Substitutions in an antibody Fv against a Lamprocystis PqqD family chaperone

The target was the HPr-rel-A system PqqD family peptide chaperone from Lamprocystis.

Target sequence: MKGTTPGGDRYLSPADTRVVATWGAESSVYCRRTGDTHLLSILPAELLAMLPPEPTDLETITTRMARSCAQPVTPEWTARIRSMLDELVRLELVDRLPE

Starting Fv, numbered sequentially along each chain: VH: EVQLVESGGGLVQPGGSLRLSCAASGYDIIDYNMHWVRQAPGKGLEWIGGINALQGETIFSPKFKGRFTISADTSKNTAYLQMNSLRAEDTAVYYCARSGGGNYLDYWGQGTLVTVSS VL: DIQMTQSPSSLSASVGDRVTITCRASSSNSFSKVHWYQQKPGKAPKLLIYSTVVLQSGVPSRFSGSRSGTDFTLTISSLQPEDFATYYCQQYDYSSSLLTFGQGTKVEIK

A model of the two together, with the target as the first chain:
Amino acid sequence: MKGTTPGGDRYLSPADTRVVATWGAESSVYCRRTGDTHLLSILPAELLAMLPPEPTDLETITTRMARSCAQPVTPEWTARIRSMLDELVRLELVDRLPE
Amino acid sequence: EVQLVESGGGLVQPGGSLRLSCAASGYDIIDYNMHWVRQAPGKGLEWIGGINALQGETIFSPKFKGRFTISADTSKNTAYLQMNSLRAEDTAVYYCARSGGGNYLDYWGQGTLVTVSS
Amino acid sequence: DIQMTQSPSSLSASVGDRVTITCRASSSNSFSKVHWYQQKPGKAPKLLIYSTVVLQSGVPSRFSGSRSGTDFTLTISSLQPEDFATYYCQQYDYSSSLLTFGQGTKVEIK
């Protein structure tokens, strides 16, 4: 009965925790919190860029990414977006706020 | 609050030079890219180029390559547009604007007018 | 180089009308995003929509963005007096690192 328990979390990208350092096909992102620089492929970089500083739930994020990429919202799509968000949280580029 | 304030515009003769400044407040310019965009009277927006202030790396629209230089002074939280060999067609309002990883311009300055006329 | 073509270049509309502005990229892929700006006379442009579909904070919900193939659309569902302005689309080309604006669409009161 945890129908949205992982999907009930909210995500945000605080502006002061990242730097976009390069131009081109991939994004080099500096994390101010960790001092690490990460090279992101285009889709995770666009996901990061789409996140506002206000907390946003998984359903909204997946729908926005699907619409912006002209893709349907499917269970496979949602799982892909969740996996990318989990990785961005692990890198401290995104904050996850439990519900 | 994020603010960008351009300065340094004015009247200049053809062949002359001007340096525009974009003073940023409310954030550190090393965290975002800074862009220069101009708009000739009655015309649309035209991107000139941008700088990544952390690394000093610049990119220019092919149209402006060679005559204009973009730089930043992180200690003053300020970006600059150096314009050389100015022509009448360079008459425009010059804006600075910032972008993050999404390459959209979320904050803009008010613009500074450059008039190139003899 | 990517060219962004807006249509129409101008339009006249009445308060309450549904207005649609289209921006077509000369090339695009599934990662392409378009951003929309509003500019009133004598003012700097203001970001309305980023990443094709996301409303910037403080932008009324009557504005929306969408995409179909290489066509990106800004829609105003019920035009208000404060919406008479010029609208620009913008794209970033990852391969060339160039930002490109559309030529603008002026929305005038009928």

All structures and binding outcomes here were computed, and none was measured.

The first candidate changed heavy N to I at position 33 and heavy Q to W at position 55. Predicted recognition of the target was about equal to that of the starting design, which stayed the incumbent. Heavy I33 lay against target W23, as the asparagine had. Heavy Q55 had grazed target T22, and the larger tryptophan covered T22, S28 and T37, but this added surface brought no net benefit.

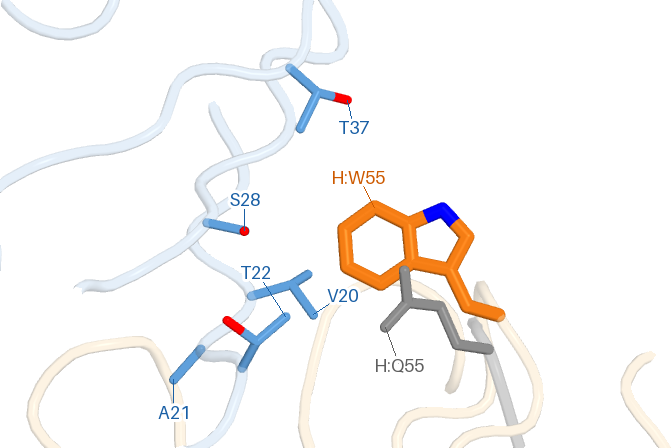
Heavy Q to W at position 55, with the old side chain gray, the new one orange, and target residues including T22, S28 and T37 blue. Dashes in these pictures mark polar contacts in a single prediction; some don't hold up in repeat predictions, and the text doesn't count them.

Next came light S to F at position 30 and light K to L at position 33. The modelled grip was tighter than before, and both substitutions were kept. Light S30 had only brushed target S68 and C69, whereas phenylalanine packed against L43, C69 and Q71. Light L33 kept the lysine's contacts with target E46 and S68 and added C69. Light S51 also gained a backbone hydrogen bond with target S68. Nonpolar cover around target C69 probably helped, though neither substitution was tested alone.

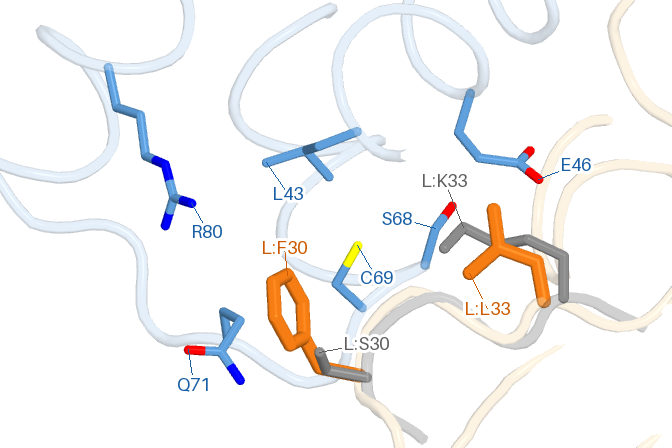
Light S to F at position 30 and K to L at position 33, with target L43, E46, S68, C69 and Q71.

Heavy D to N at position 31 was paired with light L to K at position 33. Predicted binding strength was lower than for the incumbent. Neutral heavy N31 lost the salt bridge to target R32, and the restored lysine gave up target C69. The light S51 hydrogen bond also went. Either substitution could have been responsible.

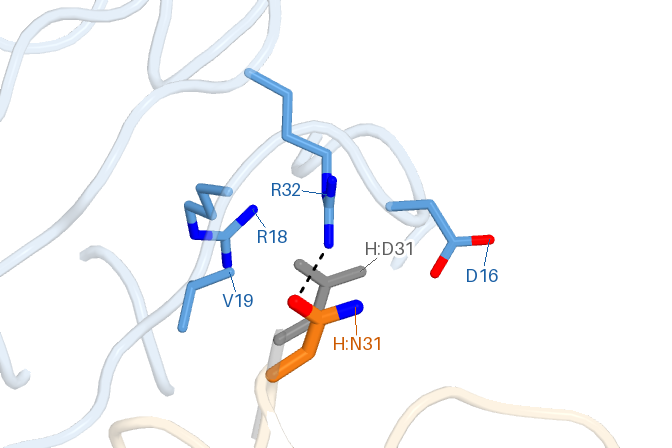
Heavy D to N at position 31, near target R18, V19 and R32.

Another candidate took heavy N to E at position 52 and light L to P at position 33. Computed recognition improved, making this the incumbent. Heavy 52 only skimmed target V20 and W23 before and after, while light P33 retained target E46 but lost S68 and C69. Nearby, light F31 gained target C69, light T52 hydrogen-bonded to target S68, and light V54 reached target R64. Proline may have settled its loop favorably, but the direct contacts did not explain the gain.

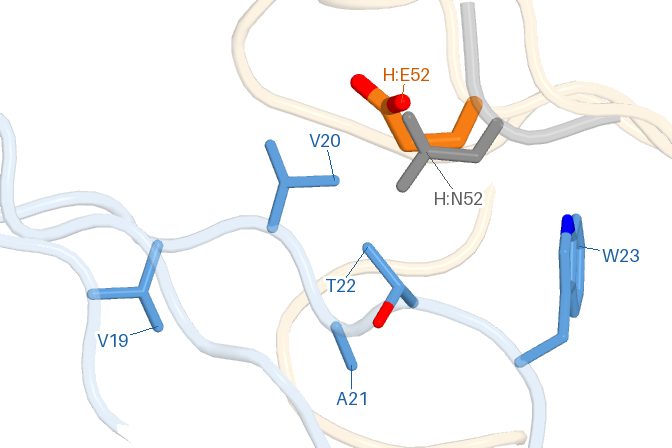
Heavy N to E at position 52, near target V20, A21 and W23.

Heavy G to R at position 102 came with light Y to I at position 50. The predicted grip was far looser. Where glycine had hardly met the target, arginine hydrogen-bonded to target A25 and S27 and formed a salt bridge with E46. However, light I50 lost the tyrosine's packing on target M50, heavy Y104 lost its hydrogen bond to target A49, and heavy D31 switched from target R32 to R18. The new contacts apparently did not repay the disruption.

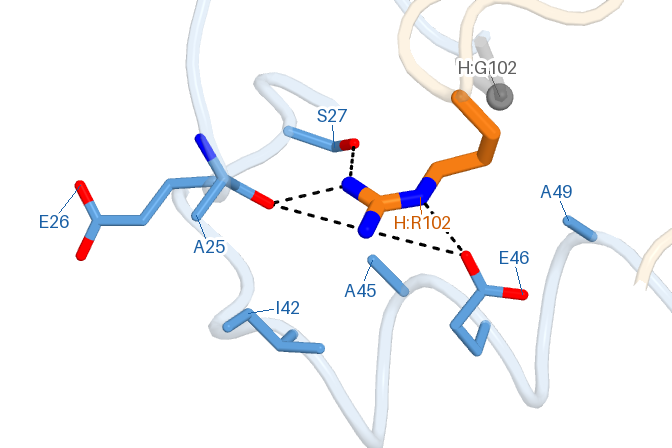
Heavy G to R at position 102, with the old binder laid onto the new pose beside target A25, S27, A45 and E46.

With heavy E to V at position 52 and light V to D at position 53, expected binding strength fell far below the incumbent's. No reliable pose emerged, so the new contacts were unknown. Light V53 had rested against target R64 and R67, and offering those arginines an acid did not pay off in this pair.

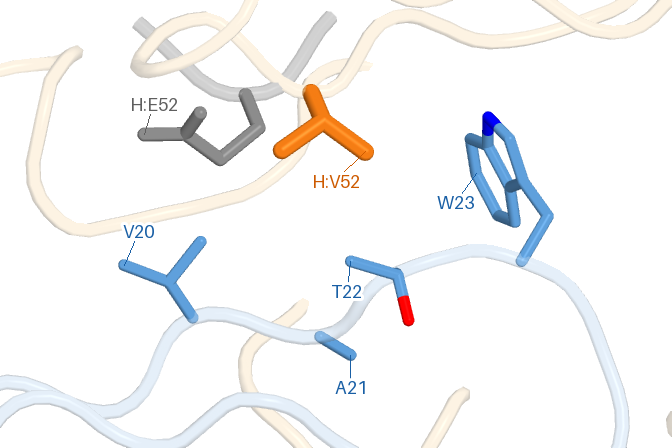
Heavy E to V at position 52, with target V20 and W23.

Heavy E to D at position 52 was then tried with light V to A at position 53. Predicted recognition was far poorer, and the binder could not be placed confidently. Both side chains were shortened. Since heavy E52 had made only marginal contact, loss of the valine's packing was a plausible but unisolated cause.

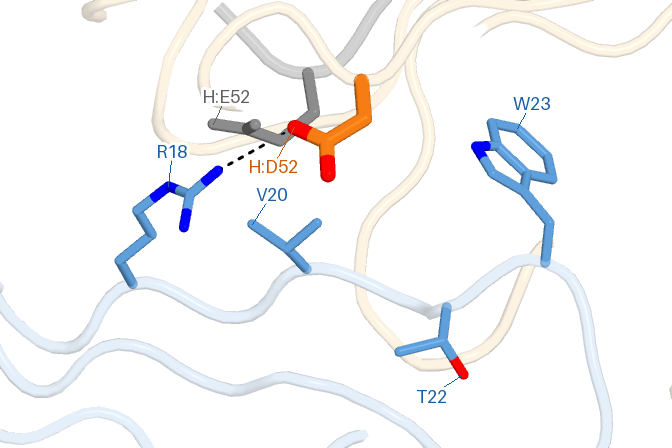
Heavy E to D at position 52, with target R18, V20 and W23.

The next candidate changed light F to L at position 31 and light Y to V at position 94. Its modelled grip was much looser than the incumbent's. Light L31 still met target L43 and C69 and added I42. Light Y94 had packed against target A25, I42 and E46, hydrogen-bonding to E46 and the A25 backbone. Valine, lacking the ring and hydroxyl, merely grazed target G24 and A25, probably a costly loss.

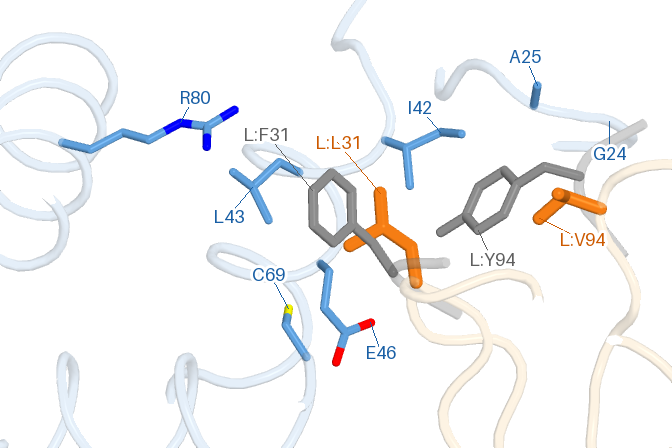
Light Y to V at position 94 and F to L at position 31, with target A25, I42, L43, E46 and C69.

Heavy N to K at position 103 accompanied light S to M at position 97. Predicted binding strength was roughly level with the incumbent's, and neither was kept. Heavy 103, previously just brushing target E46, now met target W23 and hydrogen-bonded to the T22 backbone. Light 97 traded its hydrogen bond to target G24 for packing on W23 and G24. Gains and losses may have cancelled.

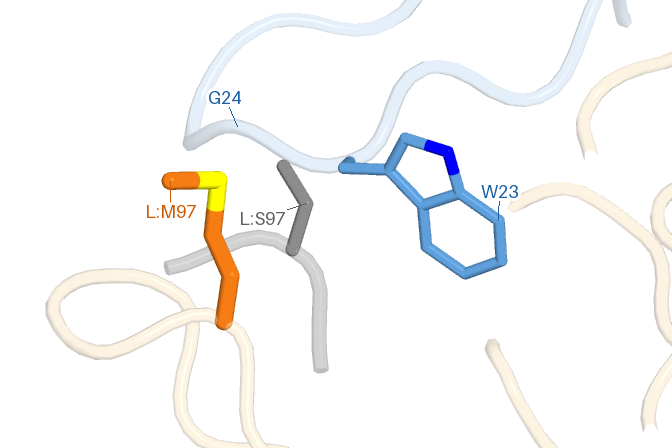
Light S to M at position 97, beside target W23 and G24.

In the candidate with heavy I to V at position 59 and light F to L at position 31, computed recognition was poorer. Heavy 59 stayed against target W23, and light L31 again added target I42 to L43 and C69. But light T52 lost its hydrogen bond to target S68, and light V53 left target R67, suggesting that the smaller side chains altered the fit along that helix.

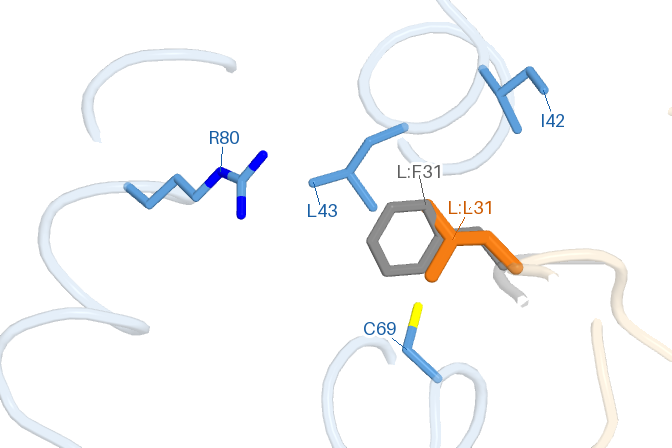
Light F to L at position 31, with target I42, L43 and C69.

Light V to T at position 53 was tried with light Y to G at position 94. The predicted grip was far looser than before, and no dependable pose was found. Threonine put a hydroxyl where valine had lain against target R64 and R67, while glycine removed the side chain that had reached target I42 and E46. Disturbing both sites may have left too little to orient the binder.

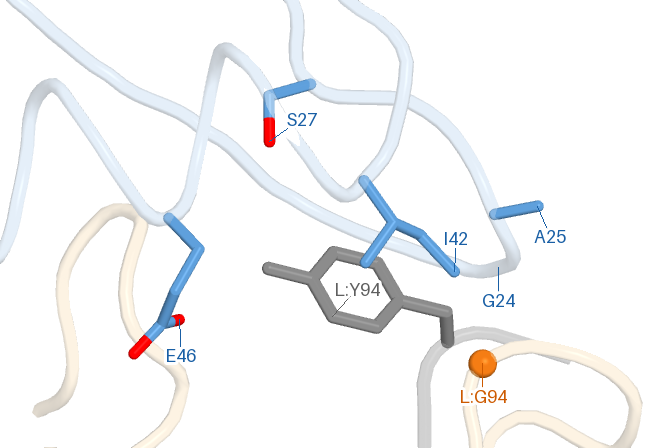
Light Y to G at position 94, with target G24, A25, I42 and E46.

Heavy D to N at position 31 was combined with heavy N to L at position 103. Modelled binding strength was lower than for the incumbent. The salt bridge from heavy 31 to target R32 became a hydrogen bond, and heavy L103 found no stable partner. As heavy N103 had scarcely touched the target, the missing charge may have mattered, though it was not tested alone.

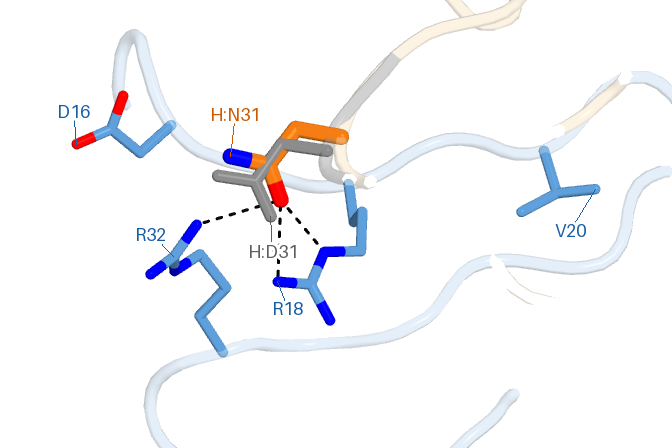
Heavy D to N at position 31, with target R18, V20 and R32.

Another candidate changed heavy D to S at position 31 and light F to S at position 31. Predicted recognition was far poorer than in the incumbent. Heavy S31 replaced the salt bridge with hydrogen bonds to target R32 and the V20 backbone. Light S31 lost the ring's contacts with target L43 and C69, and the bond between light T52 and target S68 disappeared. Small polar side chains apparently could not stand in for the charge and the ring together.

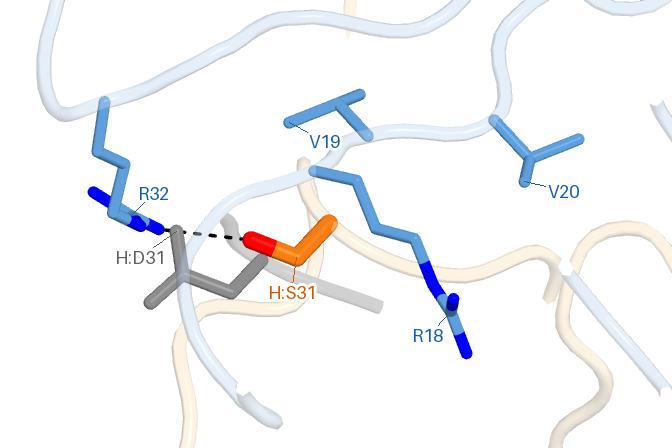
Heavy D to S at position 31, with target R18, V19, V20 and R32.

Heavy G to W at position 101 came with light Y to L at position 50. The computed grip was much looser. Glycine had skimmed target R18 and A49, whereas tryptophan lay against V29, L48 and A49. Light L50, like the earlier isoleucine, lost target M50, and light T52 lost its hydrogen bond. Both candidates that replaced this tyrosine also enlarged a heavy CDR3 glycine, so the cost of a missing ring could not be separated from that of a crowded loop.

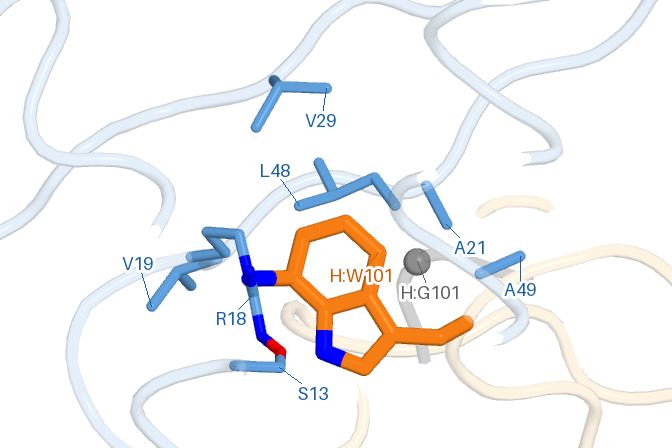
Heavy G to W at position 101, with target R18, V29, L48 and A49.

With heavy T to L at position 58 and light S to D at position 51, expected binding strength was far below the incumbent's, and the binder's placement was uncertain. Heavy T58 had made no lasting target contact, while light S51 had sat against target M50 with a backbone hydrogen bond to S68. A larger, negative side chain near target E46 may have been crowded or repelled.

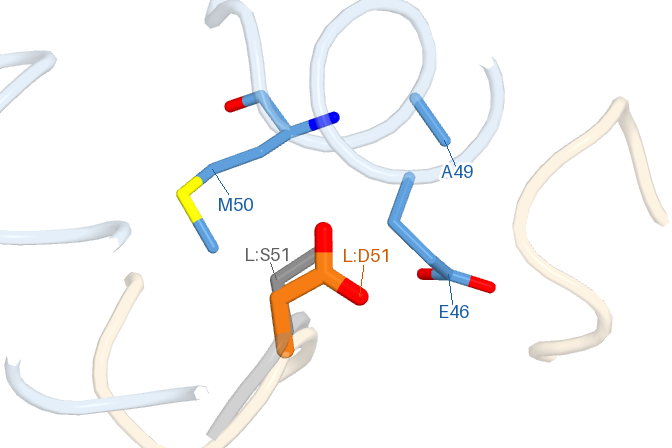
Light S to D at position 51, with target E46, A49 and M50.

Light F to I at position 31 was paired with light P to F at position 33. Modelled recognition was poorer than in the incumbent. Light I31 kept target L43 but exchanged C69 for I42. Light F33 extended beyond target E46 to M65, S68 and C69, yet light T52 lost its hydrogen bond to S68. A ring at light 33 seemed not to make up for the ring at 31 and the proline's loop shape.

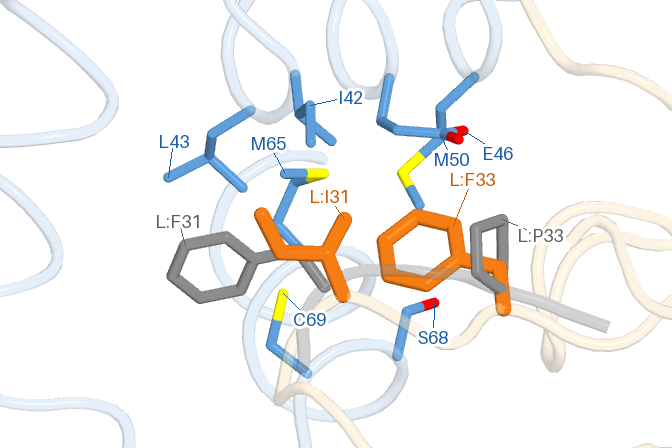
Light F to I at position 31 and P to F at position 33, with target I42, L43, E46, M65, S68 and C69.

The best design overall was the fourth candidate, carrying heavy N to E at position 52, light S to F at position 30 and light K to P at position 33. It was predicted to bind far better than the starting Fv, with moderate confidence in its modelled interface.

Final Fv: VH: EVQLVESGGGLVQPGGSLRLSCAASGYDIIDYNMHWVRQAPGKGLEWIGGIEALQGETIFSPKFKGRFTISADTSKNTAYLQMNSLRAEDTAVYYCARSGGGNYLDYWGQGTLVTVSS VL: DIQMTQSPSSLSASVGDRVTITCRASSSNFFSPVHWYQQKPGKAPKLLIYSTVVLQSGVPSRFSGSRSGTDFTLTISSLQPEDFATYYCQQYDYSSSLLTFGQGTKVEIK

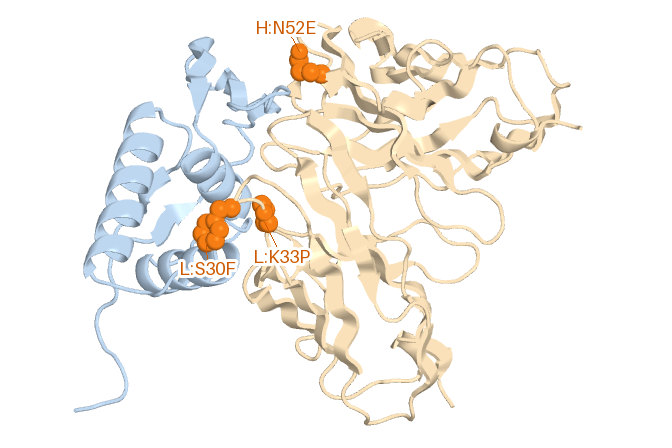
The final complex, with the target pale blue, the binder pale orange, and side chains that differ from the start as orange spheres.

The predictions favored an interface carried mostly by the light chain. They preferred phenylalanines at light 30 and 31 over target Q71, L43 and C69, proline at light 33 beside target E46, and tyrosine at light 94, which combined packing on target A25 and I42 with a hydrogen bond to E46. Along target M50 and the helix from R64 to S68, they favored an aromatic at light 50, small neutral hydroxyl side chains at light 51 and 52, and valine at light 53. On the heavy chain, they favored an acid at 31 opposite target R32 and glycines at 101 and 102. Heavy E52 came with an improvement but had no clear contact role.

The predictions went against removing those rings, neutralizing heavy D31, placing acids at light 51 or 53, and filling the heavy CDR3 glycine positions with bulky side chains. Extra contact around target T22 and W23 was tolerated but unrewarded. Because every candidate carried two substitutions, each single-position preference remained an inference.